# Designing a minibinder against ribosomal protein eL31

A tryptophan, set on a helix among lysines and arginines, was the most distinctive residue of the binding site on eL31, a protein of the large ribosomal subunit. The binder was a helical miniprotein of 66 residues.

Target sequence: MAPAKKGGEKKKGRSAINEVVTREYTINIHKRIHGVGFKKRAPRALKEIRKFAMKEMGTPDVRIDTRLNKAVWAKGIRNVPYRIRVRLSRKRNEDEDSPNKLYTLVTYVPVTTFKGLQTVNVDEN

Starting binder: SEEELEELRRIYYRMVRTLREFREDIRENPGGEDEEENAELAEIIEQNIRDMAEMIREEAEREAQQ

This is the structural model for those sequences.
């Protein structure tokens, strides 16, 4: 007989190592920066987008794609978009030295209308 | 493309100028309630600028290769 196991010990890592999850969201920037001084709006908008991604994807490592950065800053610090469509992609961090195994990439999705857009899961298969 | 690279640079330099002006405004109004928030925002703007600079560098390398 094999030695008795204690039970409850982890048999193997079941973490979501290979869970590449991609979802598209519409973020209401206007609501999230309500009351923010007009000289602070663009950096605050990106801060709020980062916080949104951390909450939705559960990763502290969030990377803003430059196209999104560009979209928020395109008309200066004051004139940020009211709404923005983004794609949140949770990916495996290839840097083995990183303290986080997963990170979230936030990319810009250009749209002509926000009507009817809902949060959708984008399968990676 | 060369056109995309020039647009990125234009936005980048506007961001750099904006950070300079933001820091000047902070210096001219010391001791406000917003001092900690303003310091955080300046750091965020710096990070936004660094990210843009990296993308510009990568795009410039792509253009140099073709």
């Amino acid at each position: 007989m094999a030695p008795a196991k204690k039970g409850g010990e982890k048999k193997k890592g079941r973490s979501a190592i290979n869970e590449v999850v991609t979802r598209e969201y519409t973020i209401n920037i206007h609501k999230r920066i309500h009351g923010v001084g007009f000289k602070k709006r663009a950096p605050r908008a990106l801060k709020e987008i980062r916080k949104f991604a951390m909450k939705e994807m559960g990763t502290p490592d969030v990377r803003i794609d430059t196209r999104l950065n560009k979209a928020v800053w395109a008309k200066g610090i004051r004139n940020v978009p009211y709404r923005i469509r983004v794609r949140l992609s949770r990916k495996r961090n290839e840097d083995e030295d990183s303290p986080n195994k997963l990170y979230t990439l936030v990319t810009y999705v250009p749209v002509t209308t926000f009507k009817g857009l809902q949060t959708v899961n984008v399968d990676e298969n | 493309s060369e056109e995309e690279l020039e647009e990125l640079r234009r936005i980048y330099y506007r961001m750099v100028r904006t950070l300079r002006e933001f820091r000047e405004d902070i210096r001219e109004n010391p001791g406000g309630e917003d001092e900690e928030e303003n310091a955080e925002l300046a750091e965020i703007i710096e990070q936004n600028i660094r990210d843009m600079a990296e993308m510009i560098r990568e795009e410039a390398e792509r253009e140099a290769q073709q």

The tryptophan, target W73, met I11, M15 and T18 from the binder's first helix and I45 and N48 from its second. Farther out, acidic binder residues formed salt bridges with target K39, K40, R44, K47 and K70.

All structures and outcomes here came from comparing computed models, and none was measured. Each candidate was built on the best design so far, called the template, and judged against it.

## 1. E37D/I45V/M52N

The candidate E37D/I45V/M52N scored about level with the template and was not kept. All three substitutions lay on the second helix. D37 retained the salt bridges to target K40 and R44, and V45 still rested against target P43 and W73. N52 left target K70 for T66 and a hydrogen bond to N69, while binder N48 lost its hydrogen bonds. Gains and losses may have cancelled.

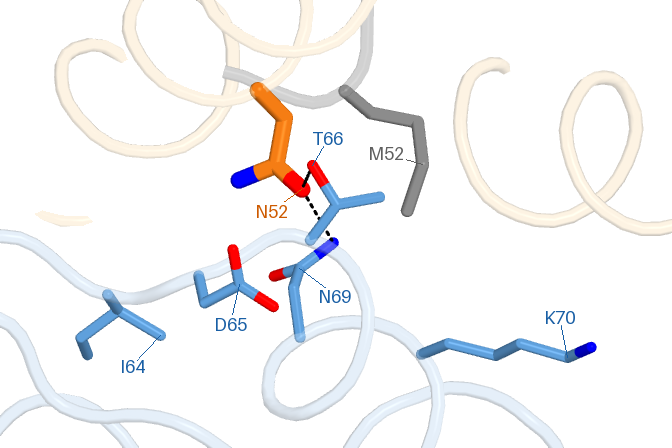
M52N near target T66, N69 and K70, with the old side chain in gray, the new one in orange and target residues in blue. The close-ups each come from a single predicted structure, whose polar contacts are dashed; the description keeps to bonds found in a majority of the models.

## 2. L41D

L41D was predicted to weaken binding greatly. The leucine, on the second helix, had lain against target K40, and with aspartate there the binder could not be placed reliably. Lysine has a long hydrocarbon stem beneath its charged tip, so this position probably needed a nonpolar surface more than an opposite charge.

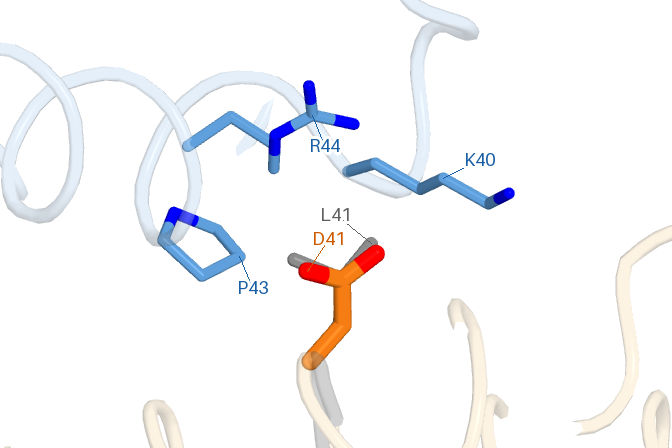
L41D beside target K40, P43 and R44.

## 3. E37Q

With E37Q, the design scored far below the template. Binder E37 had formed salt bridges with target K40 and R44, whereas the glutamine version gave no trustworthy model of the complex. Glutamine is nearly the same shape as glutamate but neutral, which suggested that the charge was what mattered.

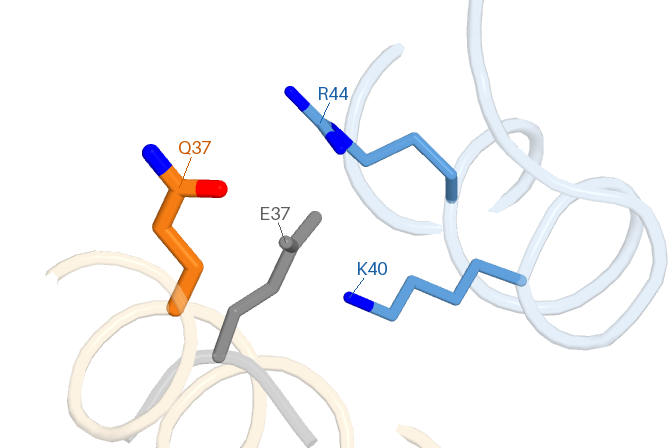
E37Q with target K40 and R44.

## 4. E7V/L8K/I11L

On the first helix, E7V/L8K/I11L was predicted to diminish binding. Valine gave up the salt bridge from binder E7 to target K70. K8 still touched that lysine, and L11 still touched both it and target W73. Removing an acid and adding a base near K70 plausibly made the charges less compatible, though no single substitution could be blamed.

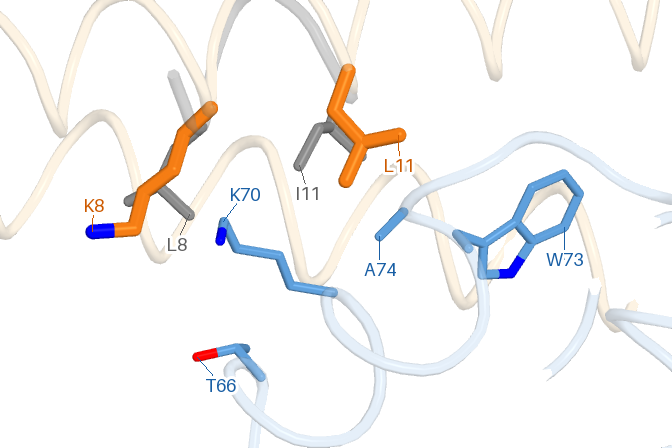
I11L and L8K near target T66, K70, W73 and A74.

## 5. R14Y/M15F/D34S

R14Y/M15F/D34S scored far below the template. Binder R14 had hydrogen-bonded to the backbone of target A74, M15 had leaned on target W73, and D34 had paired with target K40. No dependable arrangement emerged for the candidate, so there were no new contacts to show which change did the harm.

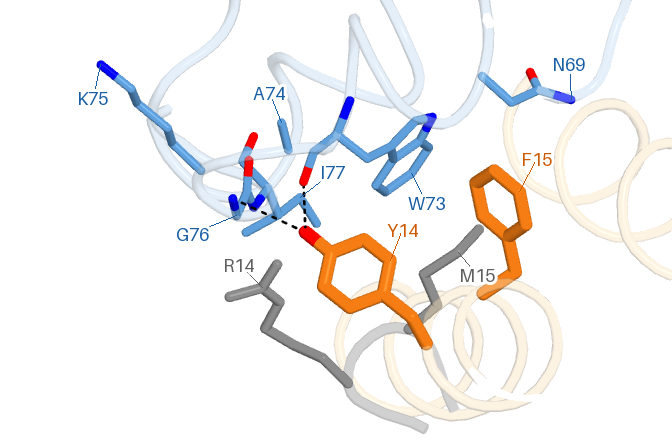
R14Y and M15F with target N69 and the stretch from W73 to I77.

## 6. N48S

N48S was predicted to strengthen binding, and this candidate became the template. Like the asparagine before it on the second helix, serine made a backbone hydrogen bond with target N69 and a hydrogen bond to target W73. It added further hydrogen bonding to N69 and close contact with W73, while binder I44 reached target L46. The shorter polar side chain probably let the helix settle more snugly.

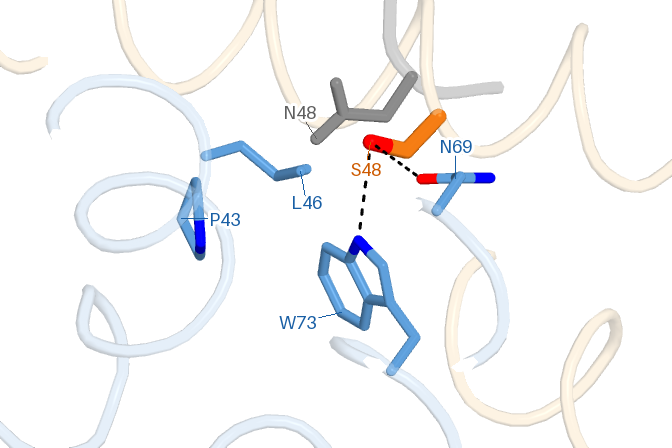
N48S among target P43, L46, N69 and W73.

## 7. I45L

The substitution I45L left the design scoring far below the new template. Leucine stayed against target W73 but lost target P43, and binder S48, a helical turn away, lost both its hydrogen bond and its packing with W73. Isoleucine branches at the beta carbon, next to the backbone, and leucine one carbon farther out. That difference in shape apparently disturbed the fit around the tryptophan.

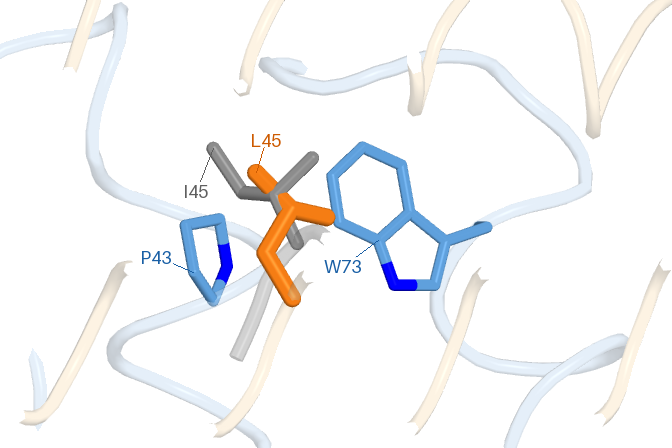
I45L next to target P43 and W73.

## 8. L8M

Predicted binding was essentially unchanged by L8M, and the template kept its leucine. Binder L8 had rested on target K70, which methionine only grazed. This contact from the first helix therefore seemed to contribute little.

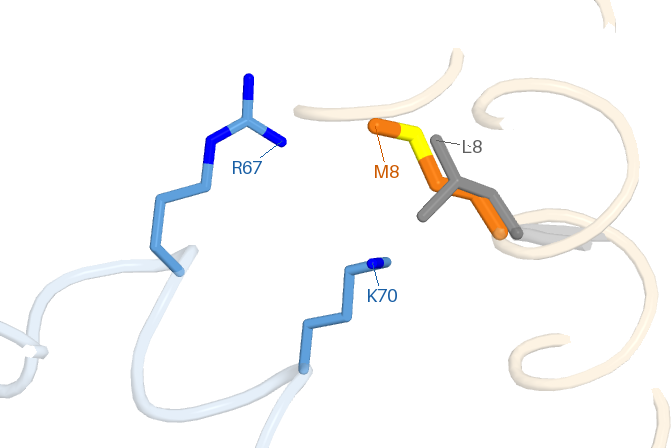
L8M near target R67 and K70.

## 9. M52W

M52W was predicted to diminish binding sharply. The new ring on the second helix preserved methionine's contact with target K70, and it also touched and hydrogen-bonded to target N69. However, binder S48 lost its backbone hydrogen bond with N69. The bulky residue may have gained its contacts at the expense of a more valuable one.

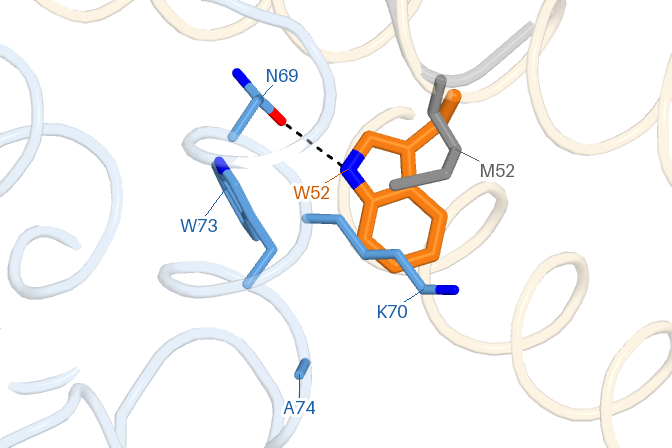
M52W with target N69, K70, W73 and A74.

## 10. S48T

The candidate carrying S48T scored far below the template. Threonine merely touched target N69, with none of serine's hydrogen bonds to N69 or W73. Binder I44, I45 and M52 also parted from target P43, W73 and K70, respectively, although new contacts formed elsewhere. Since the larger asparagine had hydrogen-bonded here, the likely trouble was threonine's branch so near the backbone.

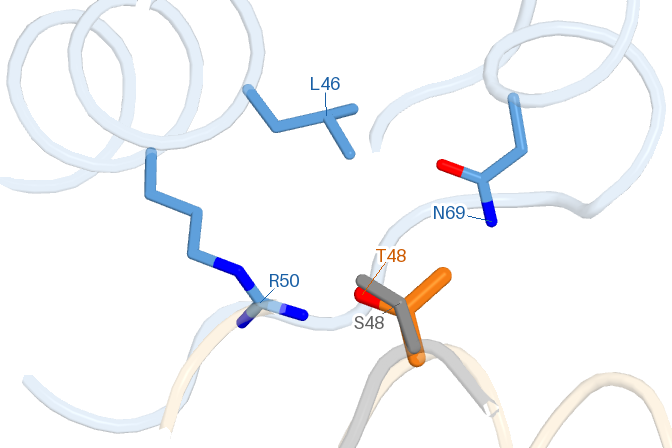
S48T near target L46, R50 and N69, with the old binder laid onto the new pose.

## 11. E7D/R14W/E37K

Together, E7D/R14W/E37K were predicted to weaken binding severely. W14 lay against target loop residues K75 and G76, which arginine had only brushed, but the shorter D7 no longer formed a salt bridge with target K70. K37 gave up the bridge to target R44, and binder D34 lost its own to target K40. The lost charge pairs probably outweighed the added packing.

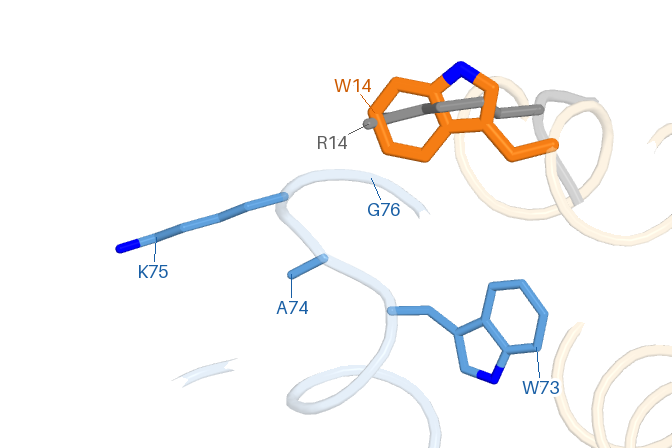
R14W beside target W73, A74, K75 and G76.

## 12. M15Y

M15Y scored far below the template. Both methionine and tyrosine reached from the first helix to target W73, so the contacts did not explain the drop. Possibly a rigid aromatic ring adapted to the tryptophan less well than a flexible chain did.

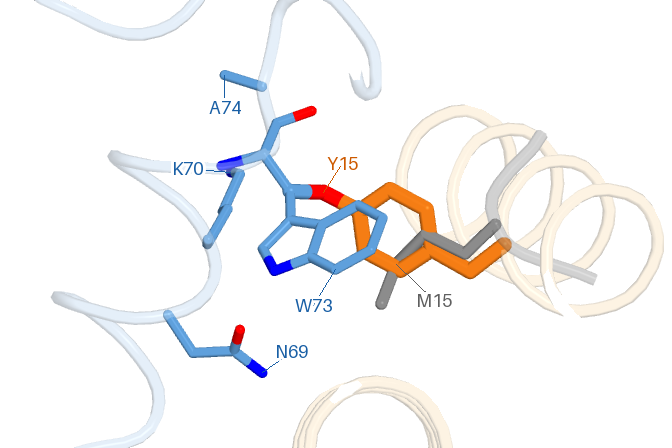
M15Y near target N69, K70, W73 and A74.

## 13. R14V/E37I/M55V

Binding was predicted to diminish greatly with R14V/E37I/M55V. V14 gained contact with target W73, but I37 could not replace the salt bridge to target R44. V55 reached only target T66, where methionine had also covered R67 and K70, and binder S48 lost its hold on W73. Any of these losses could have contributed.

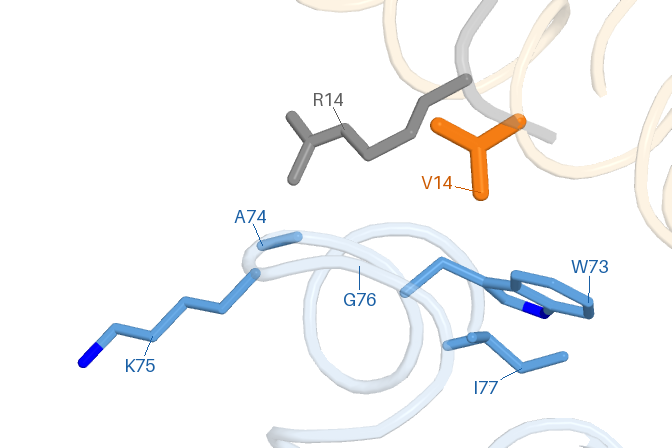
R14V alongside target residues W73 to I77.

## 14. L8Q/N38W/S48H

The combination L8Q/N38W/S48H scored far below the template. Q8 scarcely reached target K70, and W38 traded a hydrogen bond to target K40 for packing against K39 and K40. H48 still hydrogen-bonded with target N69 and W73 and now touched L46, while binder I44 lost target P43 and L46, and binder M52 lost K70. Histidine may have crowded its neighbours, but its effect was not isolated.

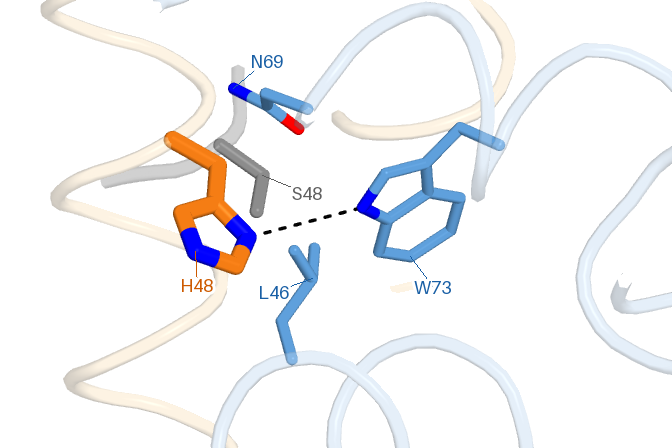
S48H among target L46, N69 and W73.

## 15. E37R

Reversing a charge with E37R was predicted to weaken binding by a wide margin. Where glutamate had paired with target R44, arginine brought a second positive charge close to it. The salt bridge from binder D34 to target K40 also disappeared. Along with E37Q, this argued that position 37 needed an acid.

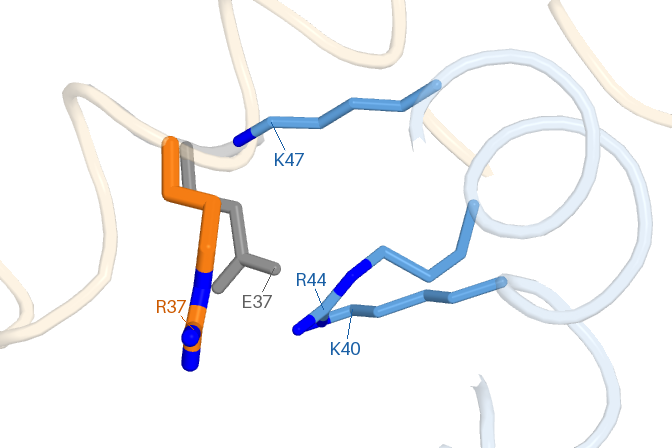
E37R with target K40, R44 and K47.

## 16. L8F/I11N/N38Y

With L8F/I11N/N38Y, the candidate scored far below the template. F8 stayed on target K70, and Y38 leaned on target K40 without asparagine's hydrogen bond. Binder I11 had fitted against target K70, W73 and A74, whereas polar N11 only skimmed the first two. Binder S48 also lost W73. Thinner nonpolar cover around the tryptophan was one plausible cause among several.

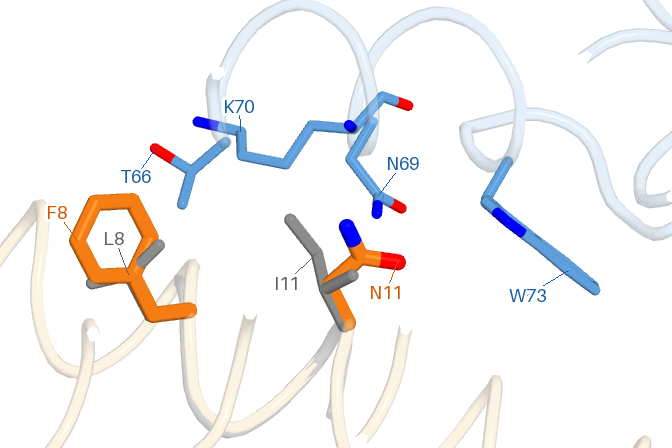
I11N and L8F near target T66, N69, K70 and W73, with the old binder laid onto the new pose.

## 17. I45T

I45T was predicted to boost binding and joined N48S in the template. Threonine kept target W73 and released target P43, which binder F22 now touched. Binder R14 gained packing against W73 and a hydrogen bond to its backbone, while binder T18 and N38 lost their contacts with target I77 and K40, respectively.

Leucine had also released P43, so that loss alone did not decide the outcome. Isoleucine, valine and threonine all branch at the beta carbon, suggesting that this shape mattered more here than being strictly nonpolar.

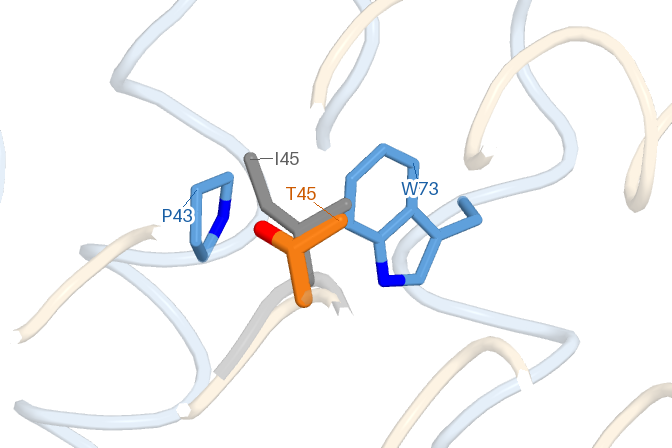
I45T beside target P43 and W73.

## 18. T18V/E21A/D51A

T18V/E21A/D51A scored above the template, and all three substitutions were carried forward. V18 met target W73 as threonine had, with a methyl group in place of the hydroxyl. The alanines largely withdrew from target K39 and T66, which binder E21 and D51 had touched without forming salt bridges, and binder F22 gained contact with K39. A less polar neighbour may have suited the tryptophan, but the credit could not be divided.

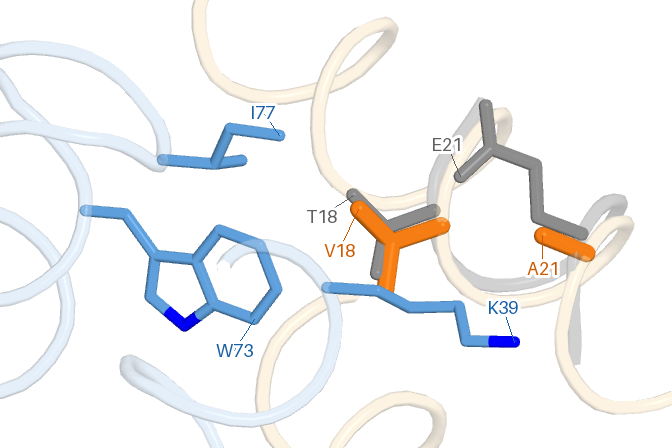
T18V and E21A with target K39, W73 and I77.

## 19. M15L

M15L was predicted to weaken binding and was not kept. Leucine still touched target W73, but binder I11 and R14 no longer packed against that ring, and binder F22 lost target K39. New contacts from binder V18 and A51 evidently did not compensate. As with tyrosine, the result suggested that methionine's unbranched, flexible chain fitted this space better.

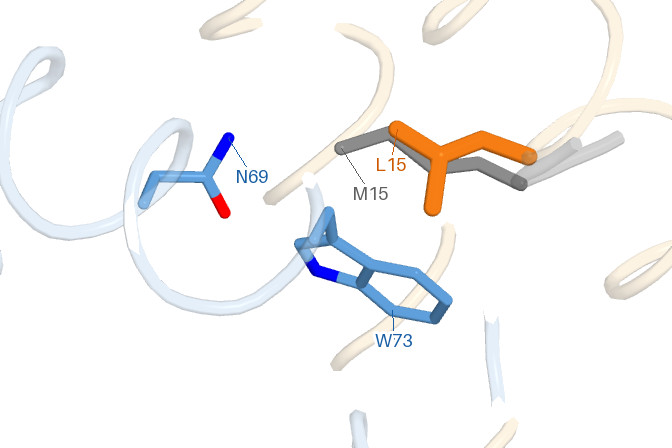
M15L near target N69 and W73.

## The final design and what eL31 wanted

The best design was candidate 18, which carried T18V/E21A/I45T/N48S/D51A. It scored far above the starting binder, and its interface was predicted with confidence.

Final binder: SEEELEELRRIYYRMVRVLRAFREDIRENPGGEDEEENAELAEITEQSIRAMAEMIREEAEREAQQ

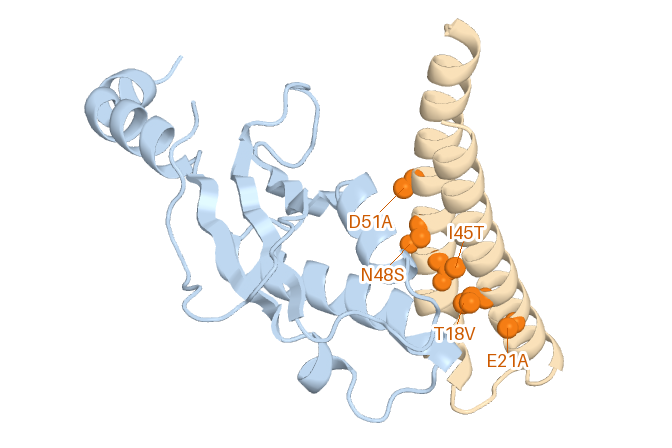
The whole final complex, with the target in pale blue, the binder in pale orange and the side chains that differ from the start as orange spheres.

The predictions favored a close fit around target W73, supplied by binder I11, R14, M15, V18, T45 and S48. The clearest preferences were for flexible methionine at 15, a beta-branched residue at 45, with threonine the best tried, and a small serine at 48 that hydrogen-bonded to target N69 and W73.

Beyond the tryptophan, they favored meeting both parts of the target's basic side chains. Nonpolar binder residues F22, L41, I44, M52 and M55 lay against lysines and their neighbours, while binder D25, D34, E37 and E40 paired with the charges of target K39, K40, R44 and K47. Among these, the evidence was strongest for a nonpolar residue at 41 and an acid at 37.

The changes to avoid, according to the predictions, were a neutral or positive residue at binder position 37, aspartate at 41, leucine at 45, threonine at 48, leucine or an aromatic ring at 15, and tryptophan at 52. Near target W73, the favored side chains were those that left their neighbours' contacts with the ring intact.